Client: The target is ATP-dependent dethiobiotin synthetase BioD: MNNKIFITGIGTGVGKTIVSACVTEALQADYWKPVQTGLAEGTDTDTVRRLLSNTVTVCHQEAYCLHEPASPHLAARLEKITIDTDFIVQEANRLRPAGRALVMEGAGGLMVPLNEEIFTLDLIGQLQAGVIIVAQNYLGSINHAMLTAKVLKHTGVSVIGWIFGGDEHSNEDDVVRWSGFPKIGRIPQAVQVDKEFIRQQASVLAAPLNALLHDH

The starting design is a 69-residue minibinder: MSDEEIERRIEEAKKYLKDGDTLEVFRKSYGKHSGLAVKFRRKDNGKDVVRQYLVSTKERLEELIERIR

Co-folded model of the target and the binder:
């Protein structure tokens, strides 16, 4: 199976990096965050590298490692660089491991601009990637989840399903039902996010992930 | 690995640059971190493409050198 998987969220700070680590471990995929913005807390790539247990995964370096804590297009503008999505597509194809998936982590959500003309959603289409949508439950999150789902349905991008985060999950069934996208699973809130936590969550997610990827 | 050693290794890697390539090394401080970064320009399908890498570790430096080759 030859899969490019793109991890997006219903918003910023919804747990995409932890979900990316869990999905990567579950599939023994390679990992790539093509665009990193903001470096005050380190990179998401270094975080994922620290959290993985398996020895098969390669965590690839970013194409654009930007230090400004802003949306990608603005960080790039301030650092006098243009994010080139044709290059990102070519790099994804070069990096994709034979017979294994490449898990790509997005910056923010679907309508985050990468440059003056192109949004993250457009890049997902160029990549021909399957999307995993990361959601959490917070005040206003149903609106954000349904906006995300409606945009994906309108564009016809392939959606693998939802991964929900946290311990509050009263909205999950409604979001799944209204969106029509399947639930892959849920990652509970952890006191400590470490390799053991990631391995445990990956073991839970592996079967539903593989089932949904086989259907696509 | 020290910044000085990283800079030396990058300077040595410039022998792999092709006509039209540029490689600019610079330092950035952000929060409690600092590190070296590189802007690398190379023509791709007739278009100049600039990308920006963090080269703060041995692993990242080795990846950059392989990409330049």
């Amino acid at each position: 199976m030859n899969n490019k998987i793109f991890i997006t969220g219903i918003g910023t700070g919804v747990g995409k990096t932890i979900v990316s680590a869990c999905v990567t471990e579950a599939l023994q995929a390679d990992y790539w965050k093509p665009v990193q913005t903001g470096l005050a807390e380190g990179t998401d790539t270094d975080t994922v590298r620290r959290l993985l247990s398996n020895t098969v995964t390669v965590c690839h370096q970013e194409a654009y490692c930007l230090h400004e804590p802003a949306s990608p297009h603005l960080a790039a503008r301030l650092e006098k660089i243009t994010i080139d999505t044709d290059f990102i597509v070519q790099e994804a194809n070069r990096l994709r491991p034979a017979g294994r998936a490449l898990v790509m982590e997005g910056a923010g959500g679907l309508m985050v601009p990468l440059n003056e003309e192109i949004f993250t959603l457009d890049l997902i289409g160029q990549l021909q990637a399957g999307v995993i949508i990361v959601a959490q439950n917070y005040l206003g999150s149903i609106n954000h989840a349904m906006l995300t789902a409606k945009v994906l349905k309108h564009t016809g991008v392939s959606v693998i399903g939802w991964i929900f985060g946290g311990d509050e999950h009263s909205n999950e069934d409604d979001v799944v039902r209204w969106s029509g996208f399947p639930k892959i699973g849920r990652i509970p809130q952890a006191v400590q996010v470490d390799k053991e936590f990631i391995r445990q969550q990956a073991s839970v997610l592996a079967a539903p992930l593989n089932a949904l990827l086989h259907d696509h | 690995m020290s910044d000085e050693e990283i800079e030396r290794r990058i300077e040595e890697a410039k022998k792999y640059l092709k006509d039209g390539d540029t490689l600019e090394v610079f330092r950035k401080s952000y929060g409690k971190h600092s590190g070296l970064a590189v802007k690398f320009r190379r023509k791709d399908n007739g278009k100049d493409v600039v990308r920006q890498y963090l080269v703060s570790t041995k692993e990242r430096l080795e990846e950059l050198i392989e990409r330049i080759r």

How does it sit on the target?

Consultant: Every structure and binding outcome here is a computed prediction, not an assay result. Binder Q52, on strand 4, pairs its backbone with target A63 and C65 and also hydrogen-bonds to target E79. Binder V49 and R51 rest against target F87, while binder K47 forms salt bridges with target D84 and D86. On helix 2, binder R60 pairs with target D46 and E62, and binder R67 with target E91.

Client: Call the best design so far the template. What does the binder replacement E63Q do?

Consultant: E63Q outperforms the start in silico by a wide margin and becomes the template. The glutamate on helix 2 only packs against target Q61. Glutamine keeps that contact, adds target H60, and hydrogen-bonds to the backbone of target C59 and Q61. Its amide can donate hydrogen bonds where a carboxylate cannot, which probably explains the gain.

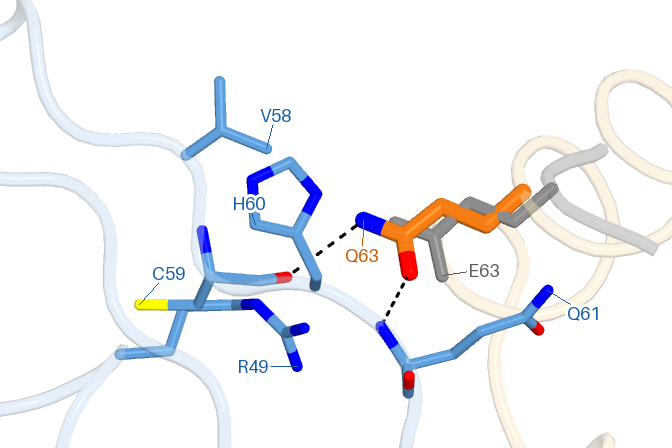
E63Q near target C59, H60 and Q61, with the old side chain gray, the new one orange and target residues blue. Here and below, any dashes link polar atoms that lie close in one sampled model; some don't hold up in repeat predictions, and the text doesn't count them.

Client: What about R67I?

Consultant: R67I scores below the template. Isoleucine reaches target Q61 and removes a repulsion with target R94, but gives up the salt bridge to target E91, which seems to matter more.

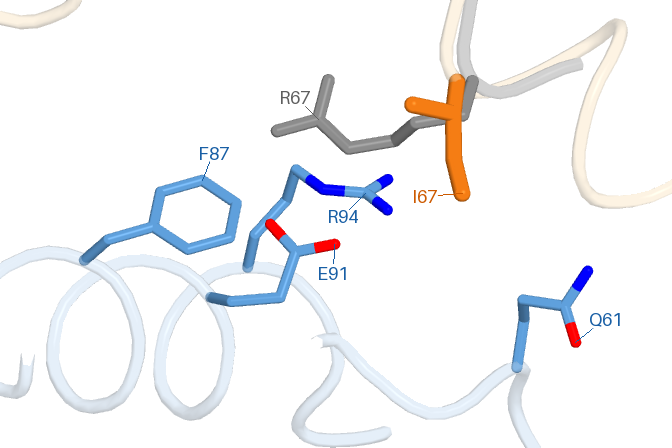
R67I with target Q61, E91 and R94.

Client: And V50T, Q52H and R60E together?

Consultant: They are predicted to bind far worse, with no reliable placement. In the template, binder V50 touches target I81, and binder Q52 pairs with the target backbone. R60E would put an acid beside target D46 and E62. Repulsion is plausible, though the three effects cannot be separated.

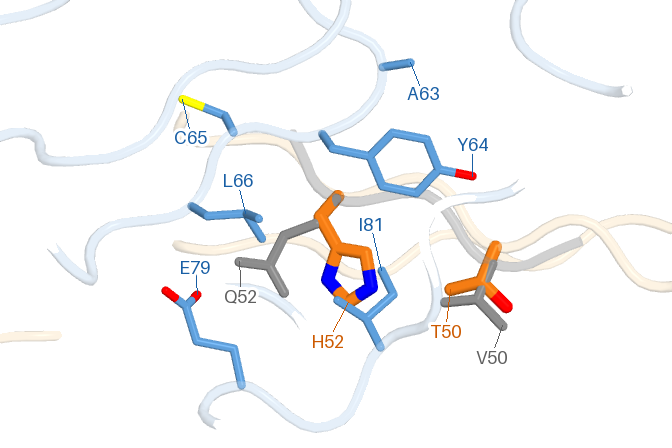
Q52H and V50T laid onto the template's pose, near target Y64, C65, E79 and I81.

Client: How do Y30W, G31V and D44F fare?

Consultant: This variant underperforms in silico. Tryptophan keeps the tyrosine's contact with target L39, bonds to its backbone and adds target A40 and H67. Valine presses on target A40, and phenylalanine on target D86, F87 and Q90, where the old residues hardly reach. Binder N45 loses its hydrogen bond to target Q90, a possible cost despite the extra packing.

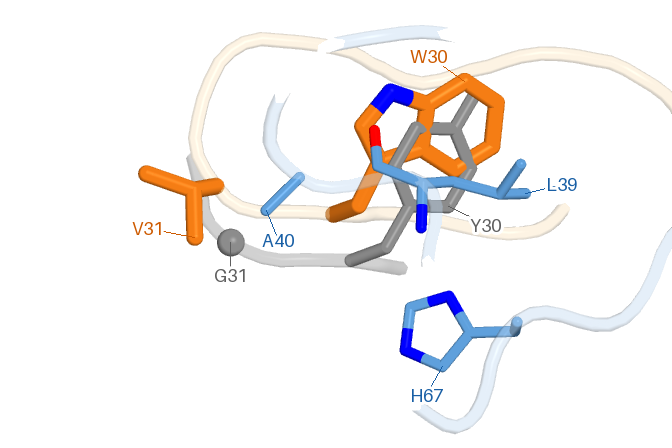
Y30W and G31V beside target L39, A40 and H67.

Client: What happens with Q52W?

Consultant: The calculation strongly disfavors Q52W. The binder adopts a different pose, with tryptophan against target H67 and the glutamine's bonds to target A63, C65 and E79 gone. The large ring probably does not fit the original strand pairing.

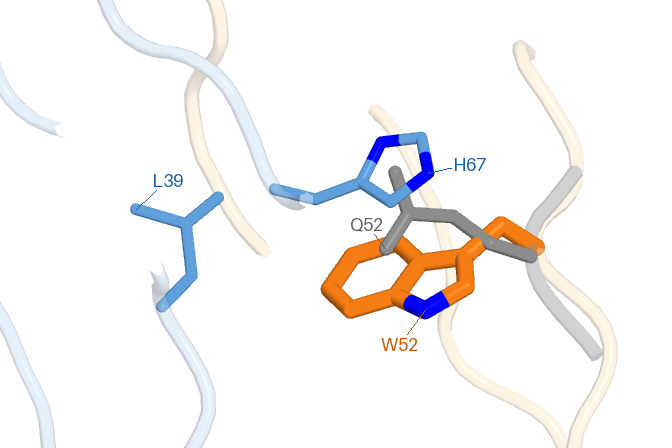
Q52W near target L39 and H67, with the old binder laid onto the new pose.

Client: And R51P?

Consultant: R51P scores far below the template. The arginine lies against target F87 from the loop before strand 4, and the variant has no dependable pose. Proline restricts the backbone, which may not suit the loop in this particular sequence.

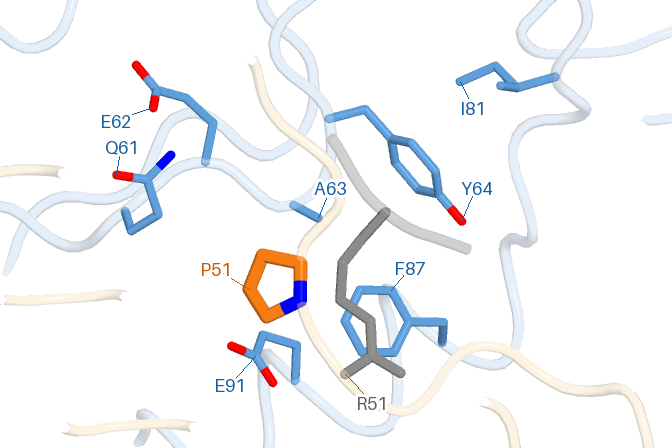
R51P with target Y64, I81 and F87.

Client: What of K28E, E59N and R67H?

Consultant: Predicted binding is much worse, and the placement is uncertain. The replacements put at risk binder K28's packing against target H67 and two salt bridges, binder E59 to target R49 and binder R67 to target E91. Any of these could contribute.

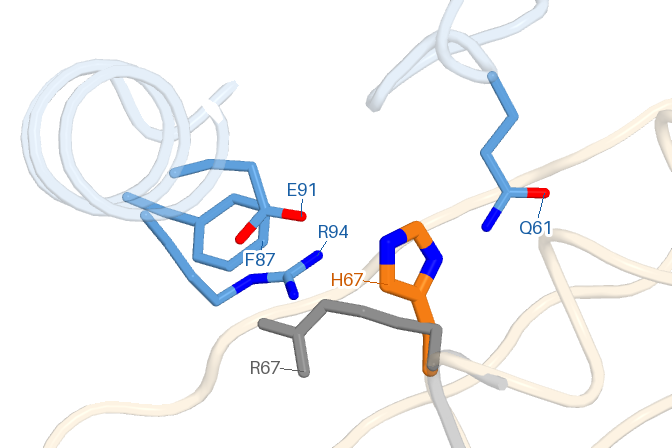
R67H laid onto the template's pose, near target E91 and R94.

Client: What does D44F do alone?

Consultant: D44F underperforms badly in silico. The aspartate on strand 2 only grazes target F87 and Q90, whereas phenylalanine packs against both and target D86. Binder N45 again loses its bond to target Q90, but the contacts do not readily explain so large a drop.

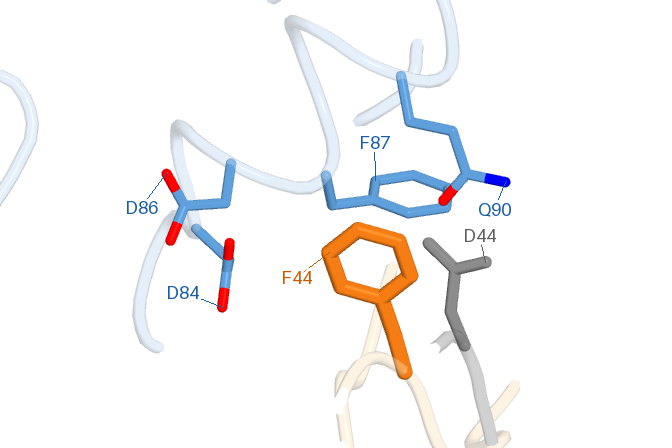
D44F beside target D86, F87 and Q90.

Client: How about Y53F, L64D and R67E?

Consultant: That set is heavily disfavored by the calculation, which finds no trustworthy pose. In the template, binder Y53 lies against target Q61 and E62, and binder L64 skims target Q61. Two new acids on helix 2 may be poorly tolerated, especially the one facing target E91.

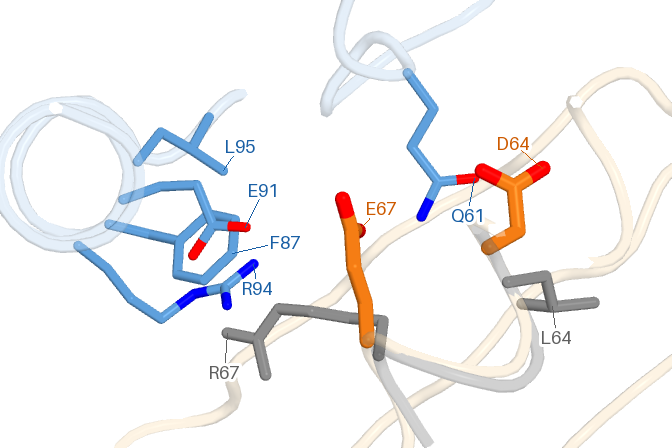
R67E and L64D laid onto the template's pose, near target Q61, E91 and R94.

Client: And V50T, R51N and R60P?

Consultant: They score far below the template, without a settled pose. The original loop residues touch target I81 and F87, while binder R60 bonds to target T43, D46 and E62. Proline cannot make those bonds and may distort helix 2, although its share of the loss is unknown.

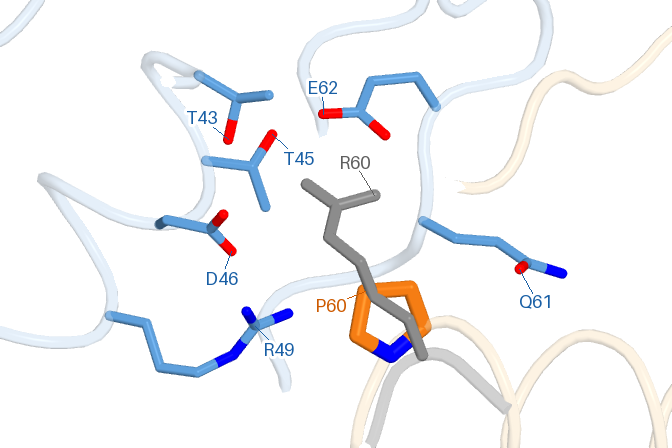
R60P laid onto the template's pose, near target T43, D46 and E62.

Client: What comes of Y30F, V49Y and L64Q?

Consultant: This variant is predicted to bind far worse and cannot be placed reliably. Binder Y30 normally meets target L39, binder V49 meets target F87, and binder L64 brushes target Q61. Tyrosine might crowd the valine's space, but that is conjecture.

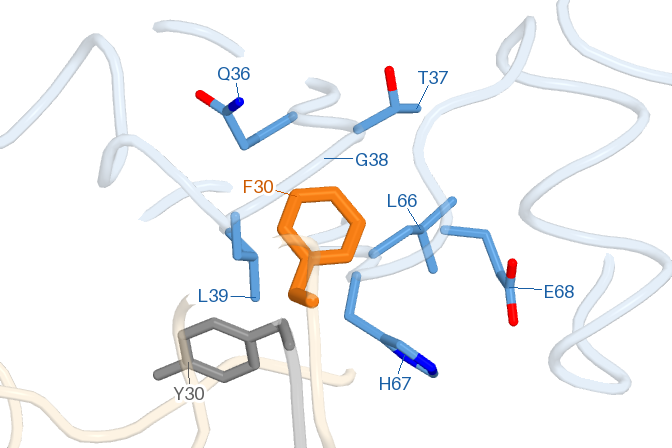
Y30F laid onto the template's pose, near target L39 and H67.

Client: What about R51K, R60I and R67K?

Consultant: The trio greatly underperforms in silico, leaving the pose unresolved. The lysines keep the positive charge near target F87 and E91 but lack arginine's flat, branched tip. Isoleucine cannot form binder R60's salt bridges with target D46 and E62, a likely contributor.

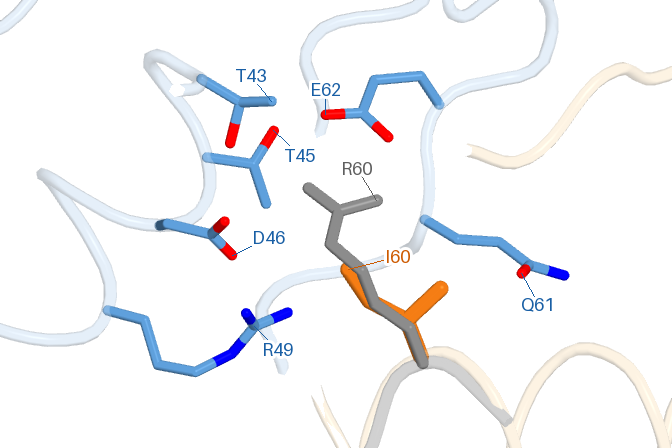
R60I laid onto the template's pose, near target T43, D46 and E62.

Client: And K28E, K47V and Y53W?

Consultant: These score far below the template, with no credible placement. Valine removes the charge that pairs with target D84 and D86. The others alter side chains lying against target H67, Q61 and E62, so no single cause can be assigned.

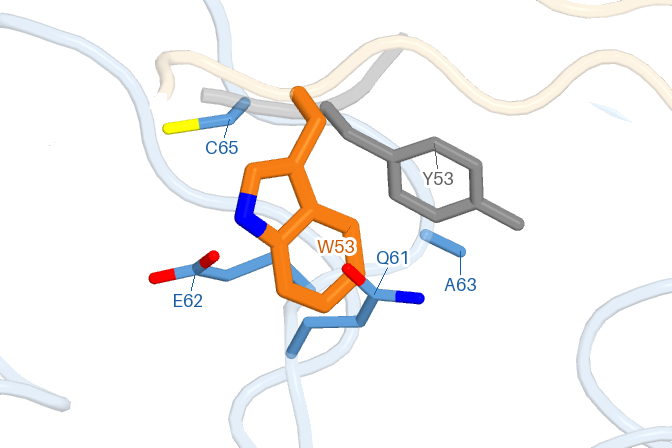
Y53W laid onto the template's pose, near target Q61 and E62.

Client: How do V49N, L54I and E59R do?

Consultant: The calculation strongly disfavors them and yields no firm pose. Asparagine would make the contact with target F87 polar, isoleucine would reshape the one with target C65, and arginine would replace a salt bridge to target R49 with a like charge. Each could hurt.

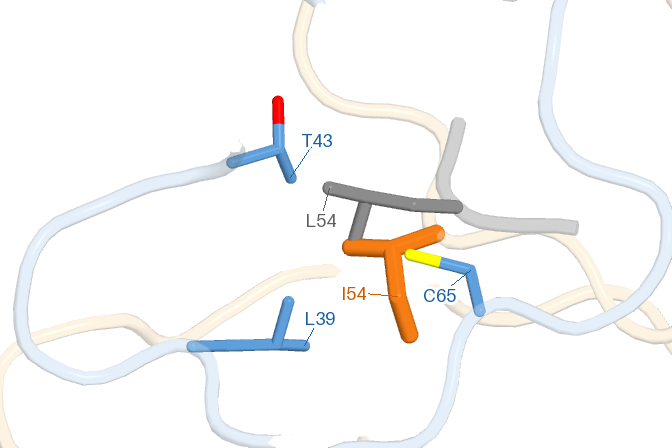
L54I laid onto the template's pose, near target L39, T43 and C65.

Client: What about A37I, D44F and R51P?

Consultant: This variant is predicted to bind better, and all three replacements join the template. On strand 2, isoleucine just reaches target L39 and C65, where alanine makes no lasting contact. Phenylalanine and proline both lie against target F87, binder K39 gains target I81, and this time binder N45 loses no bond. D44F and R51P each score far lower alone, so the benefit depends on the combination. Isoleucine may help the sheet accommodate them, but no variant isolates it.

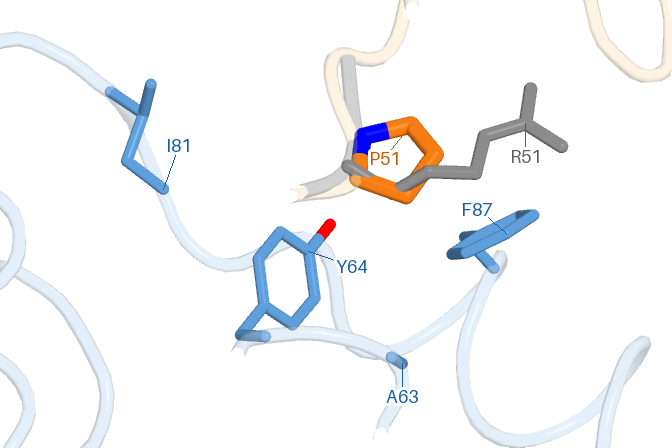
R51P with target A63, Y64, I81 and F87.

Client: And D48E, R60D and R67L?

Consultant: They underperform the template in silico. Binder position 48 stays off the interface. Aspartate loses the arginine's bonds to target T43, D46 and E62, and leucine loses the salt bridge to target E91. Binder Q63 also lets go of target C59 and H60, suggesting a looser hold along helix 2.

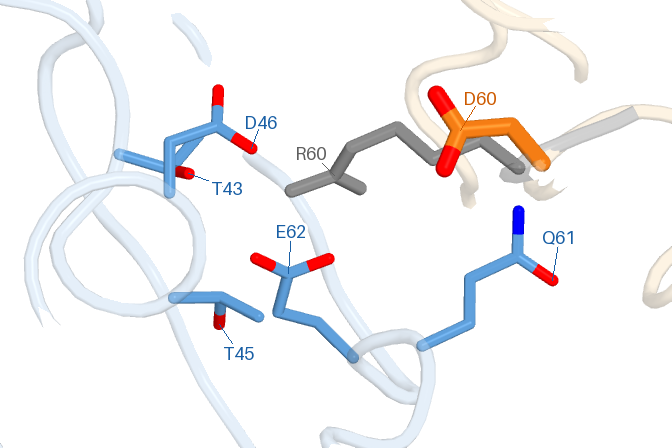
R60D with target T43, D46, Q61 and E62.

Client: What does S29K do?

Consultant: S29K scores about level with the template and is not kept. Neither side chain at this strand 1 position makes lasting contact with the target, which fits that result.

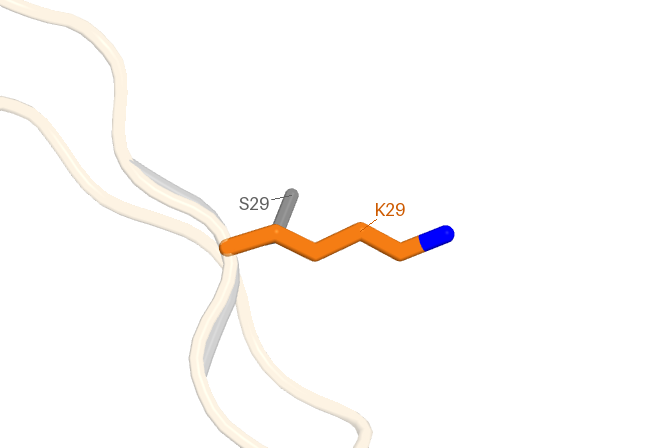
S29K, with no target residue close enough to be drawn.

Client: And S2T?

Consultant: S2T leaves predicted binding essentially unchanged, so the template stays. Neither serine nor threonine in this N-terminal loop engages the target. Binder F44 gains a contact with target Q90, without evident benefit.

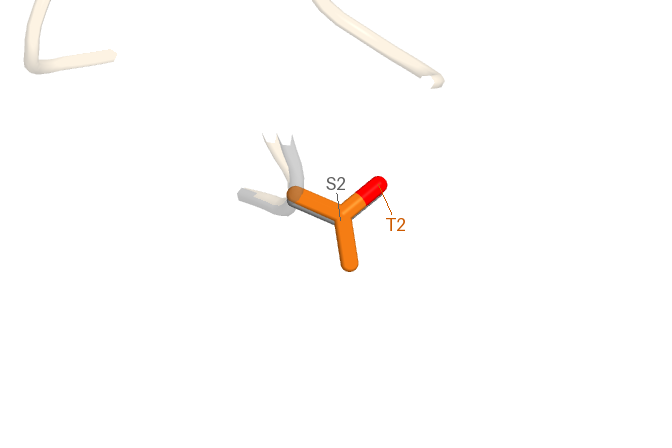
S2T, with no target residue within drawing range.

Client: Which design is best overall?

Consultant: The one carrying A37I, D44F, R51P and E63Q. It is predicted to bind far better than the start, with a confidently modelled interface. Its sequence is: MSDEEIERRIEEAKKYLKDGDTLEVFRKSYGKHSGLIVKFRRKFNGKDVVPQYLVSTKERLEQLIERIR

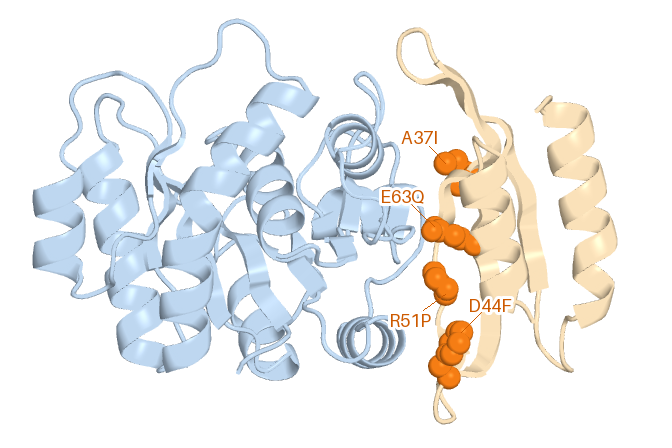
The final complex, with the target pale blue, the binder pale orange and the side chains that differ from the start as orange spheres.

Client: So what does this target want from a binder?

Consultant: The predictions favor a paired strand flanked by a polar helix. Binder Q52 supplies the pairing with target A63 and C65, with binder Y53 and L54 packing alongside. On the helix, glutamine at 63 bonds to the backbone of target C59 and Q61 and gives the clearest single gain.

They also favor matching charges: binder R60 with target D46 and E62, binder R67 with target E91, binder K47 with target D84 and D86, and binder E59 with target R49. Of these, only binder R67 is replaced on its own, so the case for the others is less direct. Around target F87, the preferred binder surface is nonpolar, made of V49, F44 and P51, with the last two favored only as a set with I37.

The calculation argues against tryptophan at binder position 52, against removing or reversing those paired charges, and against D44F or R51P alone. Extra packing is no guarantee of better predicted binding, particularly when a hydrogen bond or salt bridge is lost in exchange.